An asparagine stands at one side of the binding site, where it forms hydrogen bonds with the backbone of the binder. It belongs to the target, a DNA mimic protein DMP19 C-terminal domain-containing protein from Bacillales, which presents a largely helical surface of glutamates, small polar residues and aromatic rings. The binder is a helical minibinder of 89 residues. All structures and binding outcomes described here come from computational prediction, and none has been measured.

The target sequence is: MKPTMNRKDLLTKDDIWNAVISVVCACDLPTTDSILGEAFIAFHYYSELESGGHETLLSWTESYSKEHGIERYLNELITALEKIGAHDYAMIERKYGHEMWNVYIALENDASQEEEFYKVIEKADGEYYQLDGKLEQLVEAYFIKIHTDLIDVVDD

The starting design is: SNLRDPVVARIVEDLERLVAEHPKFALAVHMFERLREIHEANLAQAAAVEEGERTGEVTPEQLAVMRRKARRLLGRAKKQAPAIARVLA

This is the structural model for those sequences.
């Protein structure tokens, strides 16, 4: 059931940003609500990349990807990124996503893979950082667009 | 040893107060909760290494794996803390 919020609490872009994140952080995958699922995936991708790059994203997705497969996660991620207009970010994940996962998992049984892991991470992170904040703008615009699909906004 | 960093612990304490006051507080709070989880996991893993060293109940190979895990958790916490500071700026 969608949470209810008064319009006076959703006046600014920051109000909407905070409200949608609160909704997204109260859910988990998988979900049958495609808008909620896209918002969840886009937010956590953005949050983890800003926190510590692809290493933190891999750690965040580890349980999901082990249970459902890396292919499912990457397809869902790439689909969400494309839908919000993050085409350059989707390209990064197409290019590096499987390799990063494969080496991340290999590390569990082989410490010598650590140098190779951080080499591929640095390449992917470097491409992410060159886009210089474009993802935040796209996620913010998307949240503004869809917040009324996730939140029942009422007056008074 | 290199399994912990008291600077990280200080940062966790300082950030708890600041993130709730920020205009984009929900992102900052979420990132802080992730940092706290990583920090707590690092402390627990470091303690497990120290217990294994003390008791001898784990092999040297198992200890090496455990130490590597603790160092990776610490490295992640060291990345996460400045990232939160950037969001708060």
């Amino acid at each position: 059931m969608k949470p209810t919020m008064n319009r006076k609490d959703l006046l600014t872009k920051d109000d909407i940003w905070n409200a949608v994140i609160s909704v997204v952080c109260a859910c988990d995958l998988p979900t049958t609500d495609s808008i909620l699922g896209e918002a969840f995936i886009a937010f956590h991708y953005y949050s983890e990349l800003e926190s510590g790059g692809h290493e933190t994203l891999l750690s965040w997705t580890e349980s999901y990807s082990k249970e459902h497969g890396i292919e499912r996660y990457l397809n869902e991620l790439i689909t969400a990124l494309e839908k919000i207009g993050a085409h350059d970010y989707a390209m990064i994940e197409r290019k590096y996503g499987h390799e990063m996962w494969n080496v991340y998992i290999a590390l569990e049984n082989d410490a010598s893979q650590e140098e190779e892991f951080y080499k591929v991470i640095e390449k992917a992170d470097g491409e992410y950082y060159q886009l210089d904040g474009k993802l935040e703008q796209l996620v913010e615009a998307y949240f503004i667009k869809i917040h009324t699909d996730l939140i029942d906004v009422v007056d008074d | 040893s290199n399994l912990r960093d008291p600077v990280v612990a200080r940062i966790v304490e300082d950030l708890e107060r600041l993130v709730a006051e920020h205009p984009k507080f929900a992102l900052a709070v979420h990132m802080f909760e992730r940092l706290r989880e990583i920090h707590e996991a690092n402390l627990a893993q470091a303690a497990a290494v120290e217990e294994g060293e003390r008791t001898g109940e784990v092999t040297p190979e198992q200890l090496a794996v455990m130490r590597r895990k603790a160092r990776r958790l610490l490295g992640r916490a060291k990345k996460q803390a400045p990232a939160i500071a950037r969001v708060l700026a």

The binder meets the target's asparagine, N18, through a loop leading into its second helix, and its second and third helices supply the rest of the interface. Each candidate carries one substitution in the binder and is compared with the working design, the best design up to that point.

As a variant of the starting design, R72V is predicted to be an equally effective binder. The arginine, on the third helix, forms a salt bridge with target E55, whereas valine only grazes E55 and Y118. Binder R68 meanwhile leaves target A111 for L107 and a salt bridge with E114, which may offset the loss. The working design keeps R72.

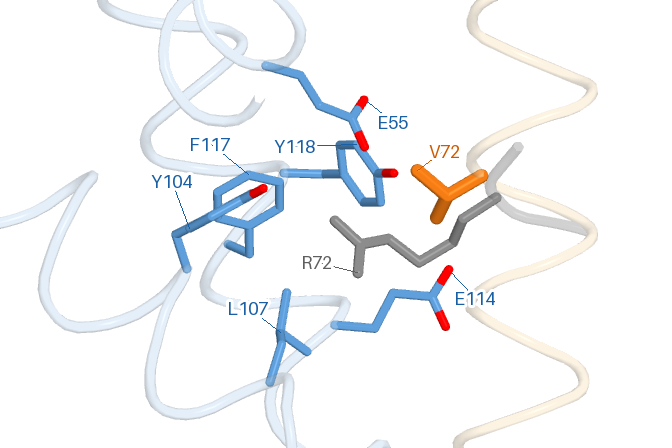
R72V is shown with target E55, L107, E114 and Y118, with the old side chain in gray, the new one in orange and target residues in blue. In every panel, a dashed line is a polar contact in that particular model; the discussion ignores those that don't recur across predictions.

Carrying K24G, the binder is impaired in predicted binding. The loop lysine lies against target D14 and W17 and pairs with E136 and E140, while glycine retains only a faint contact with N18. Binder P23 also loses its backbone hydrogen bond to target N18, so the cost probably combines lost charge pairing with a looser loop.

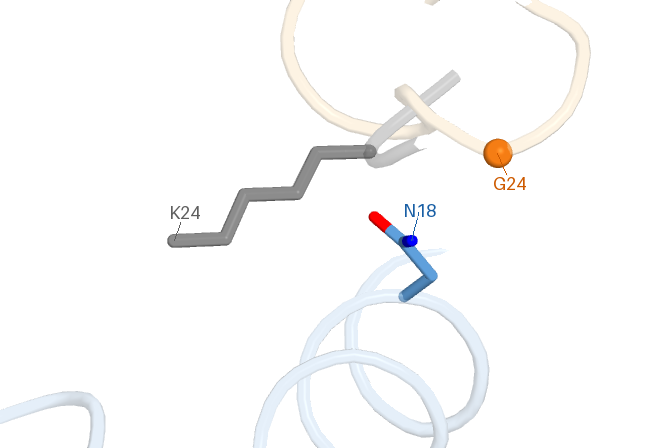
K24G is shown beside target N18, with the old binder laid onto the new pose.

R34K yields a binder that is expected to grip the target about as firmly as the working design. On the second helix, arginine pairs with target E48 and rests against W60. Lysine preserves the salt bridge and gives up the tryptophan contact, which appears dispensable in this setting.

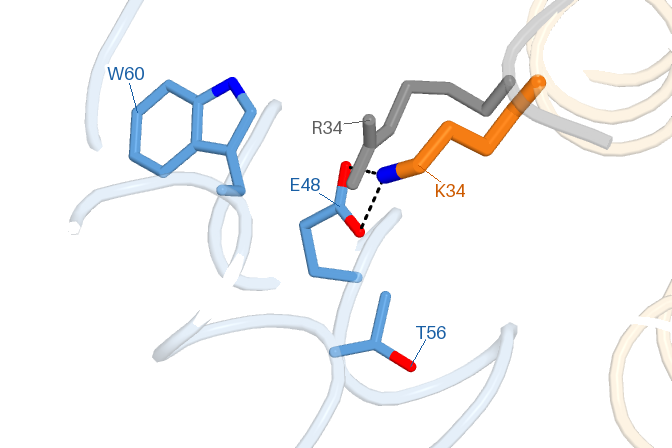
R34K is shown with target E48, T56 and W60.

At the same position, R34F is modelled as an equally effective binder. Phenylalanine cannot form the salt bridge, but it fits against target E48, T56 and W60, and binder H30 gains a hydrogen bond to E48 and a contact with W60. Packing and a neighbouring polar group seem able to stand in for the charge. The working design retains R34.

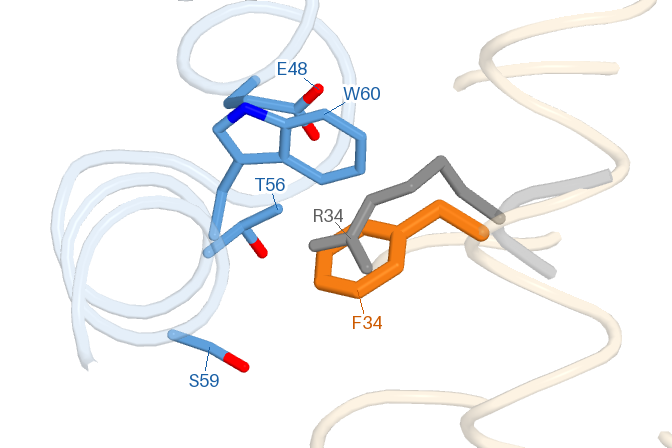
R34F is shown among target E48, T56, S59 and W60.

With R76H, computed binding is essentially unchanged. This third-helix arginine runs alongside target E55 and donates a hydrogen bond to S59, while the shorter histidine contacts T56 instead. The even trade suggests that arginine brings little net benefit here, despite the acidic surroundings.

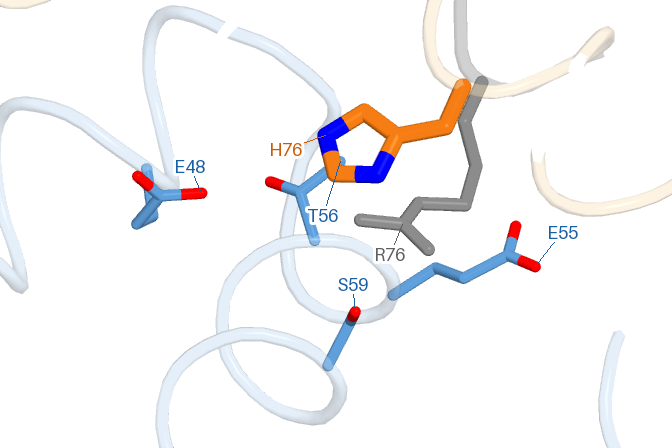
R76H is shown with target E48, E55, T56 and S59.

L27R yields a binder predicted to hold the target less firmly. Leucine, near the start of the second helix, sits against the rings of target W17 and F43. Arginine keeps both contacts and adds a hydrogen bond to Y46 and a salt bridge with E136, so the contacts alone do not explain the decline. One possibility is that partly burying a charge among aromatic rings costs more than the new bonds return.

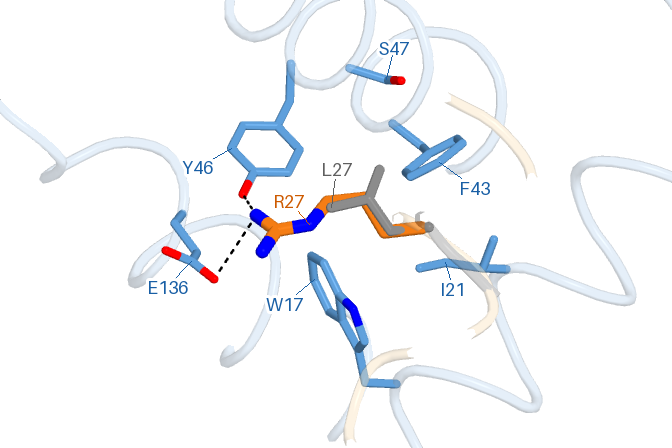
L27R is shown with target W17, F43, Y46 and E136.

The V49T candidate is expected to bind as well as the working design. Position 49 lies on the binder's second helix, and neither valine nor the similarly shaped threonine makes a lasting contact with the target. The added hydroxyl presumably has nothing to act on at the interface.

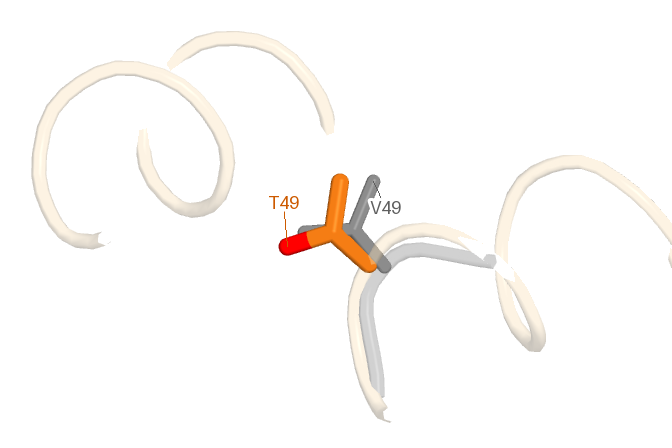
V49T is shown with no target residue close enough to be drawn.

Carrying P23Y, the binder is impaired in modelled binding. The loop proline's backbone hydrogen bond to target N18 gives way to a tyrosine contact with D14, and binder K24 loses its salt bridge with target E136. Proline restricts backbone geometry, and it may hold the loop in a shape that serves both interactions.

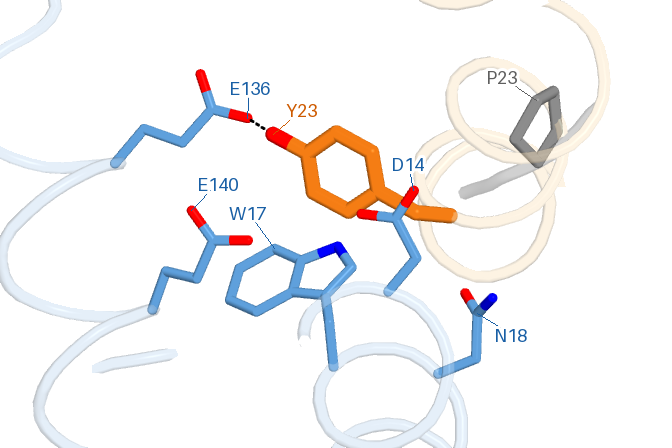
P23Y is shown with target D14, W17, N18, E136 and E140.

R72M gives a binder whose predicted grip matches that of the working design. Methionine, like valine, surrenders the salt bridge with target E55 and only brushes E55 and Y118, while binder R68 picks up target L107. With both uncharged replacements tolerated, that salt bridge appears to contribute little.

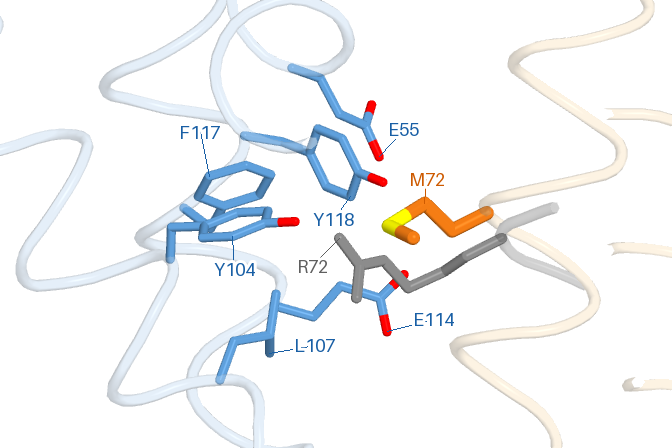
R72M is shown near target E55, L107, E114 and Y118.

As a variant of the working design, A83Y is a weaker binder in the prediction. Alanine on the third helix sits against target S51, and tyrosine keeps that contact while reaching E50 and forming a hydrogen bond with it. The added contacts do not account for the result, although a large ring may be hard to accommodate where the helix passes close to the target.

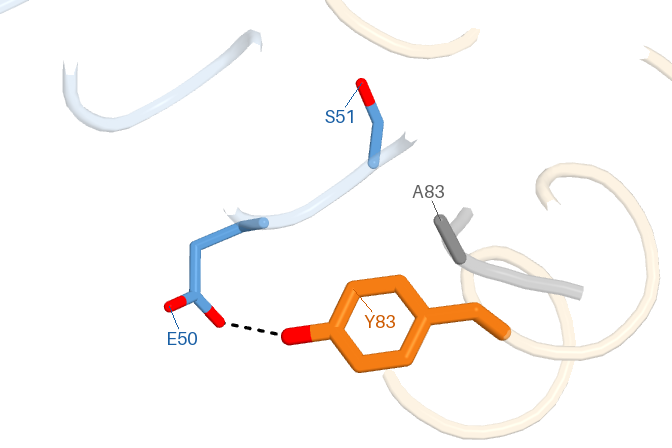
A83Y is shown against target E50 and S51.

With R76K, the binder is about unchanged in expected binding. Lysine reproduces the arginine's contact with target E55 and its hydrogen bond to S59, and also touches T56. One long, positively charged side chain seems to serve much like another here.

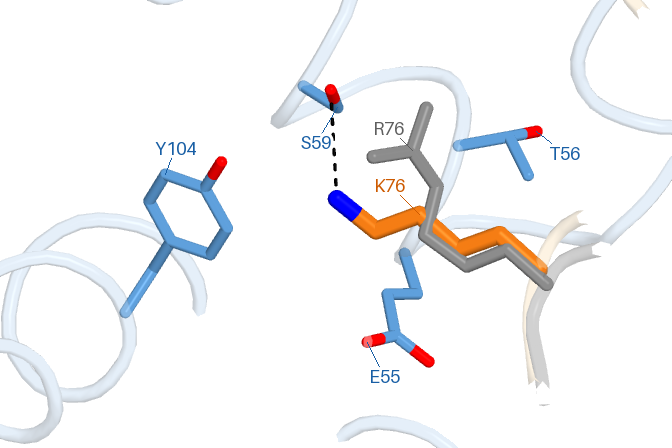
R76K is shown with target E55, T56, S59 and Y104.

M31Q yields a binder computed to grip the target just as firmly. The second-helix methionine leans on target S51, whereas glutamine forms a hydrogen bond with the backbone of S47. A polar contact apparently compensates for the lost packing, and the starting sequence remains the working design.

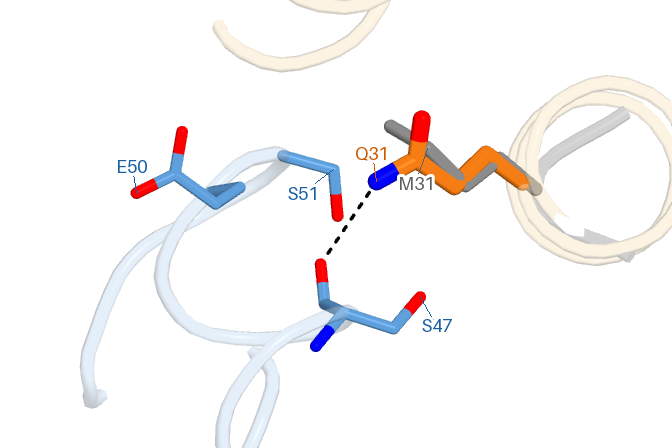
M31Q is shown with target S47, E50 and S51.

The R76M candidate is predicted to be a stronger binder. Methionine gives up the hydrogen bond to target S59 and lies across E55, T56 and S59 together. Elsewhere, binder R72 gains a contact with target Y118, and binder M31 loses target S51. Because lysine reaches the same patch without benefit and histidine covers only part of it, the advantage plausibly comes from spanning the patch with a flexible, uncharged side chain. R76M is carried forward.

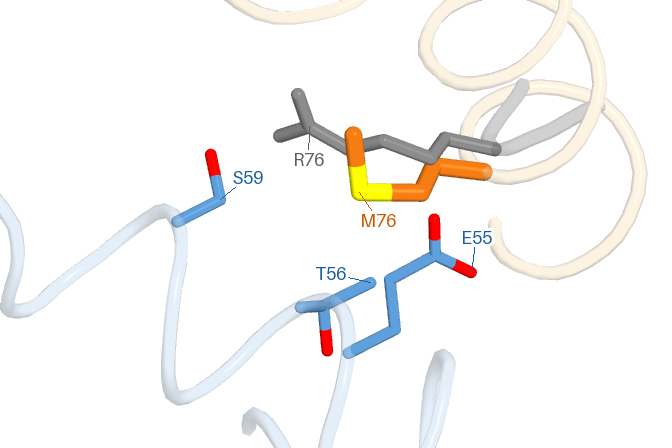
R76M is shown with target E55, T56 and S59.

Carrying R68G, the binder improves in predicted binding over the new working design. In that design, the third-helix arginine contacts target A111 and pairs with E114, which glycine scarcely reaches. Its neighbours take over: binder R71 forms a salt bridge with target E114, binder R72 settles against the same glutamate, and binder V65 meets target N109. Removing the long side chain may let this part of the helix seat more closely. R68G joins the working design.

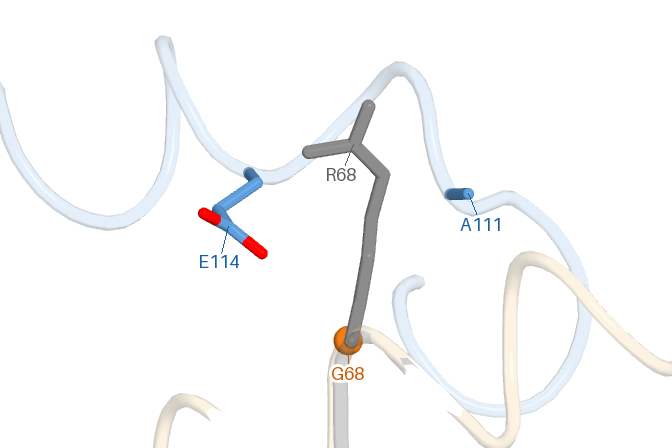
R68G is shown near target A111 and E114.

F25N yields a binder modelled to grip the target more firmly. The loop phenylalanine rests on target N18 and bonds to it through the backbone, whereas asparagine makes only a glancing contact. Farther away, binder M31 and Q80 come to lie against target S51, although Q80 loses its hydrogen bond there. These changes offer no clear explanation, but a small polar residue may suit the loop better than a bulky hydrophobic ring. F25N is also carried forward.

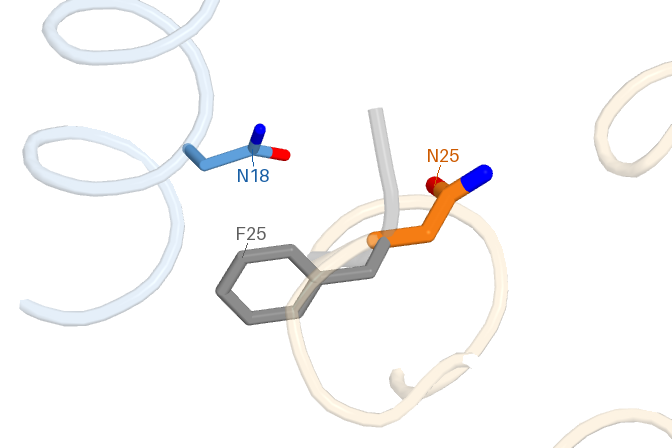
F25N is shown beside target N18.

As a variant of this working design, M76Q is predicted to be equally effective. Glutamine keeps the methionine's contacts with target E55 and T56 and forms hydrogen bonds with E55 and S59, while binder Q80 regains its hydrogen bond to target S51. This agrees with a preference for a flexible, neutral side chain, whether polar or not. Methionine stays in place.

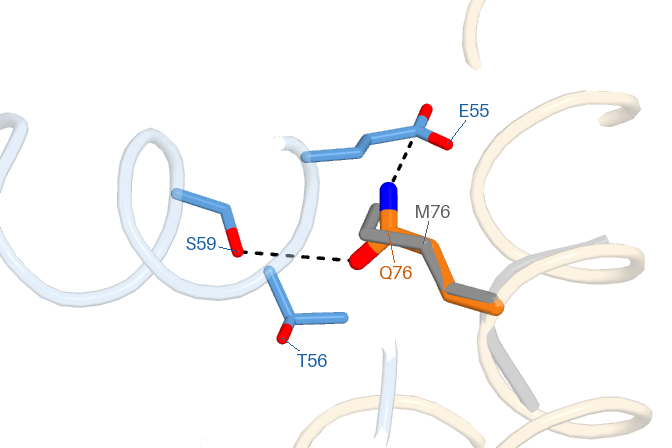
M76Q is shown with target E55, T56 and S59.

With K79Q, computed binding is about the same. The third-helix lysine lies over target G52 and pairs with E55, and glutamine preserves only the G52 contact. As at binder position 72, a salt bridge to this glutamate seems expendable. The working design keeps K79.

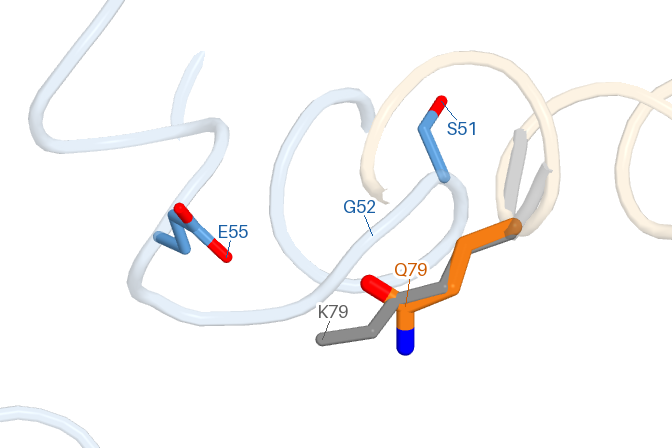
K79Q is shown with target S51, G52 and E55.

L27N gives a binder expected to hold the target just as firmly. Leucine, which in the working design touches target F43 and Y46, is replaced by an asparagine that contacts I21. The position therefore need not be hydrophobic, and the earlier penalty for arginine more likely reflects length or charge, though the two substitutions are made in different backgrounds. Leucine is retained.

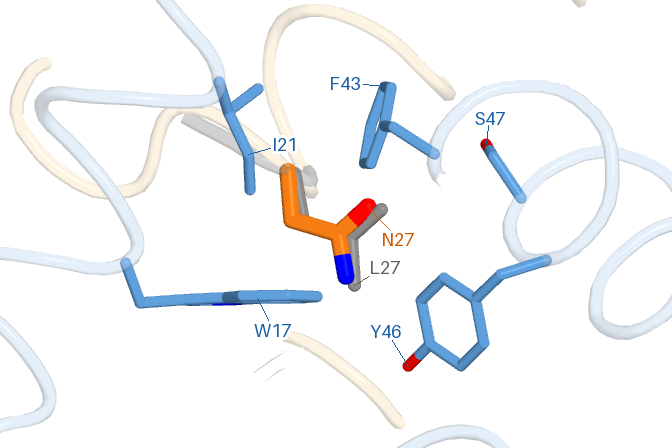
L27N is shown among target W17, I21, F43, Y46 and S47.

The best design overall combines R76M, R68G and F25N. It is predicted to bind far better than the starting design, and its interface is modelled with confidence.

Its sequence is: SNLRDPVVARIVEDLERLVAEHPKNALAVHMFERLREIHEANLAQAAAVEEGERTGEVTPEQLAVMRGKARRLLGMAKKQAPAIARVLA

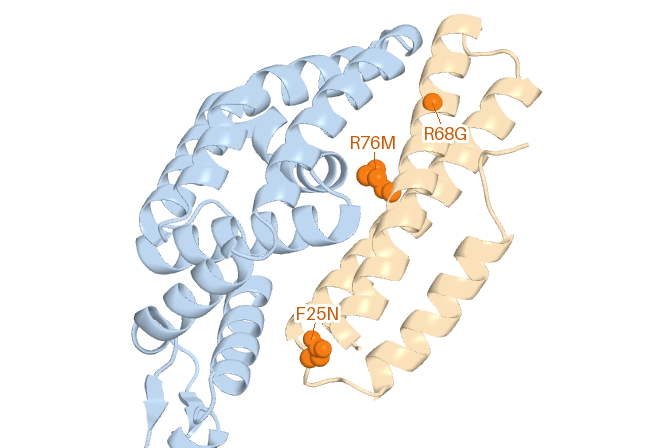
The whole final complex is shown with the target in pale blue, the binder in pale orange and the substitutions F25N, R68G and R76M as orange spheres.

The predictions favor a binder that presents its backbone to target N18, as K24 and A26 do in the final design. In that loop they favor proline at 23 over tyrosine, lysine at 24 over glycine, and asparagine at 25 over phenylalanine. On the second helix, binder L27 and H30 cover the target's patch of C25, F43 and Y46, and position 27 is best given a neutral side chain of modest size. Binder position 31 accepts methionine or glutamine, and position 34 can meet the surface around target E48 and W60 with either a positive charge or an aromatic ring.

Along the third helix, the predictions favor a flexible, uncharged residue at 76, such as methionine or glutamine, across target E55, T56 and S59, and a small residue at 83 against target S51. They prefer glycine to arginine at 68, with binder V65, R71 and R72 engaging the target between L107 and Y118. The changes to avoid are those that loosen the loop's hold, place a long charged side chain at 27, or put a bulky ring at 83. Acidic as this target is, an additional salt bridge is no assurance of stronger predicted binding, and the fit of each side chain appears to matter at least as much as its charge.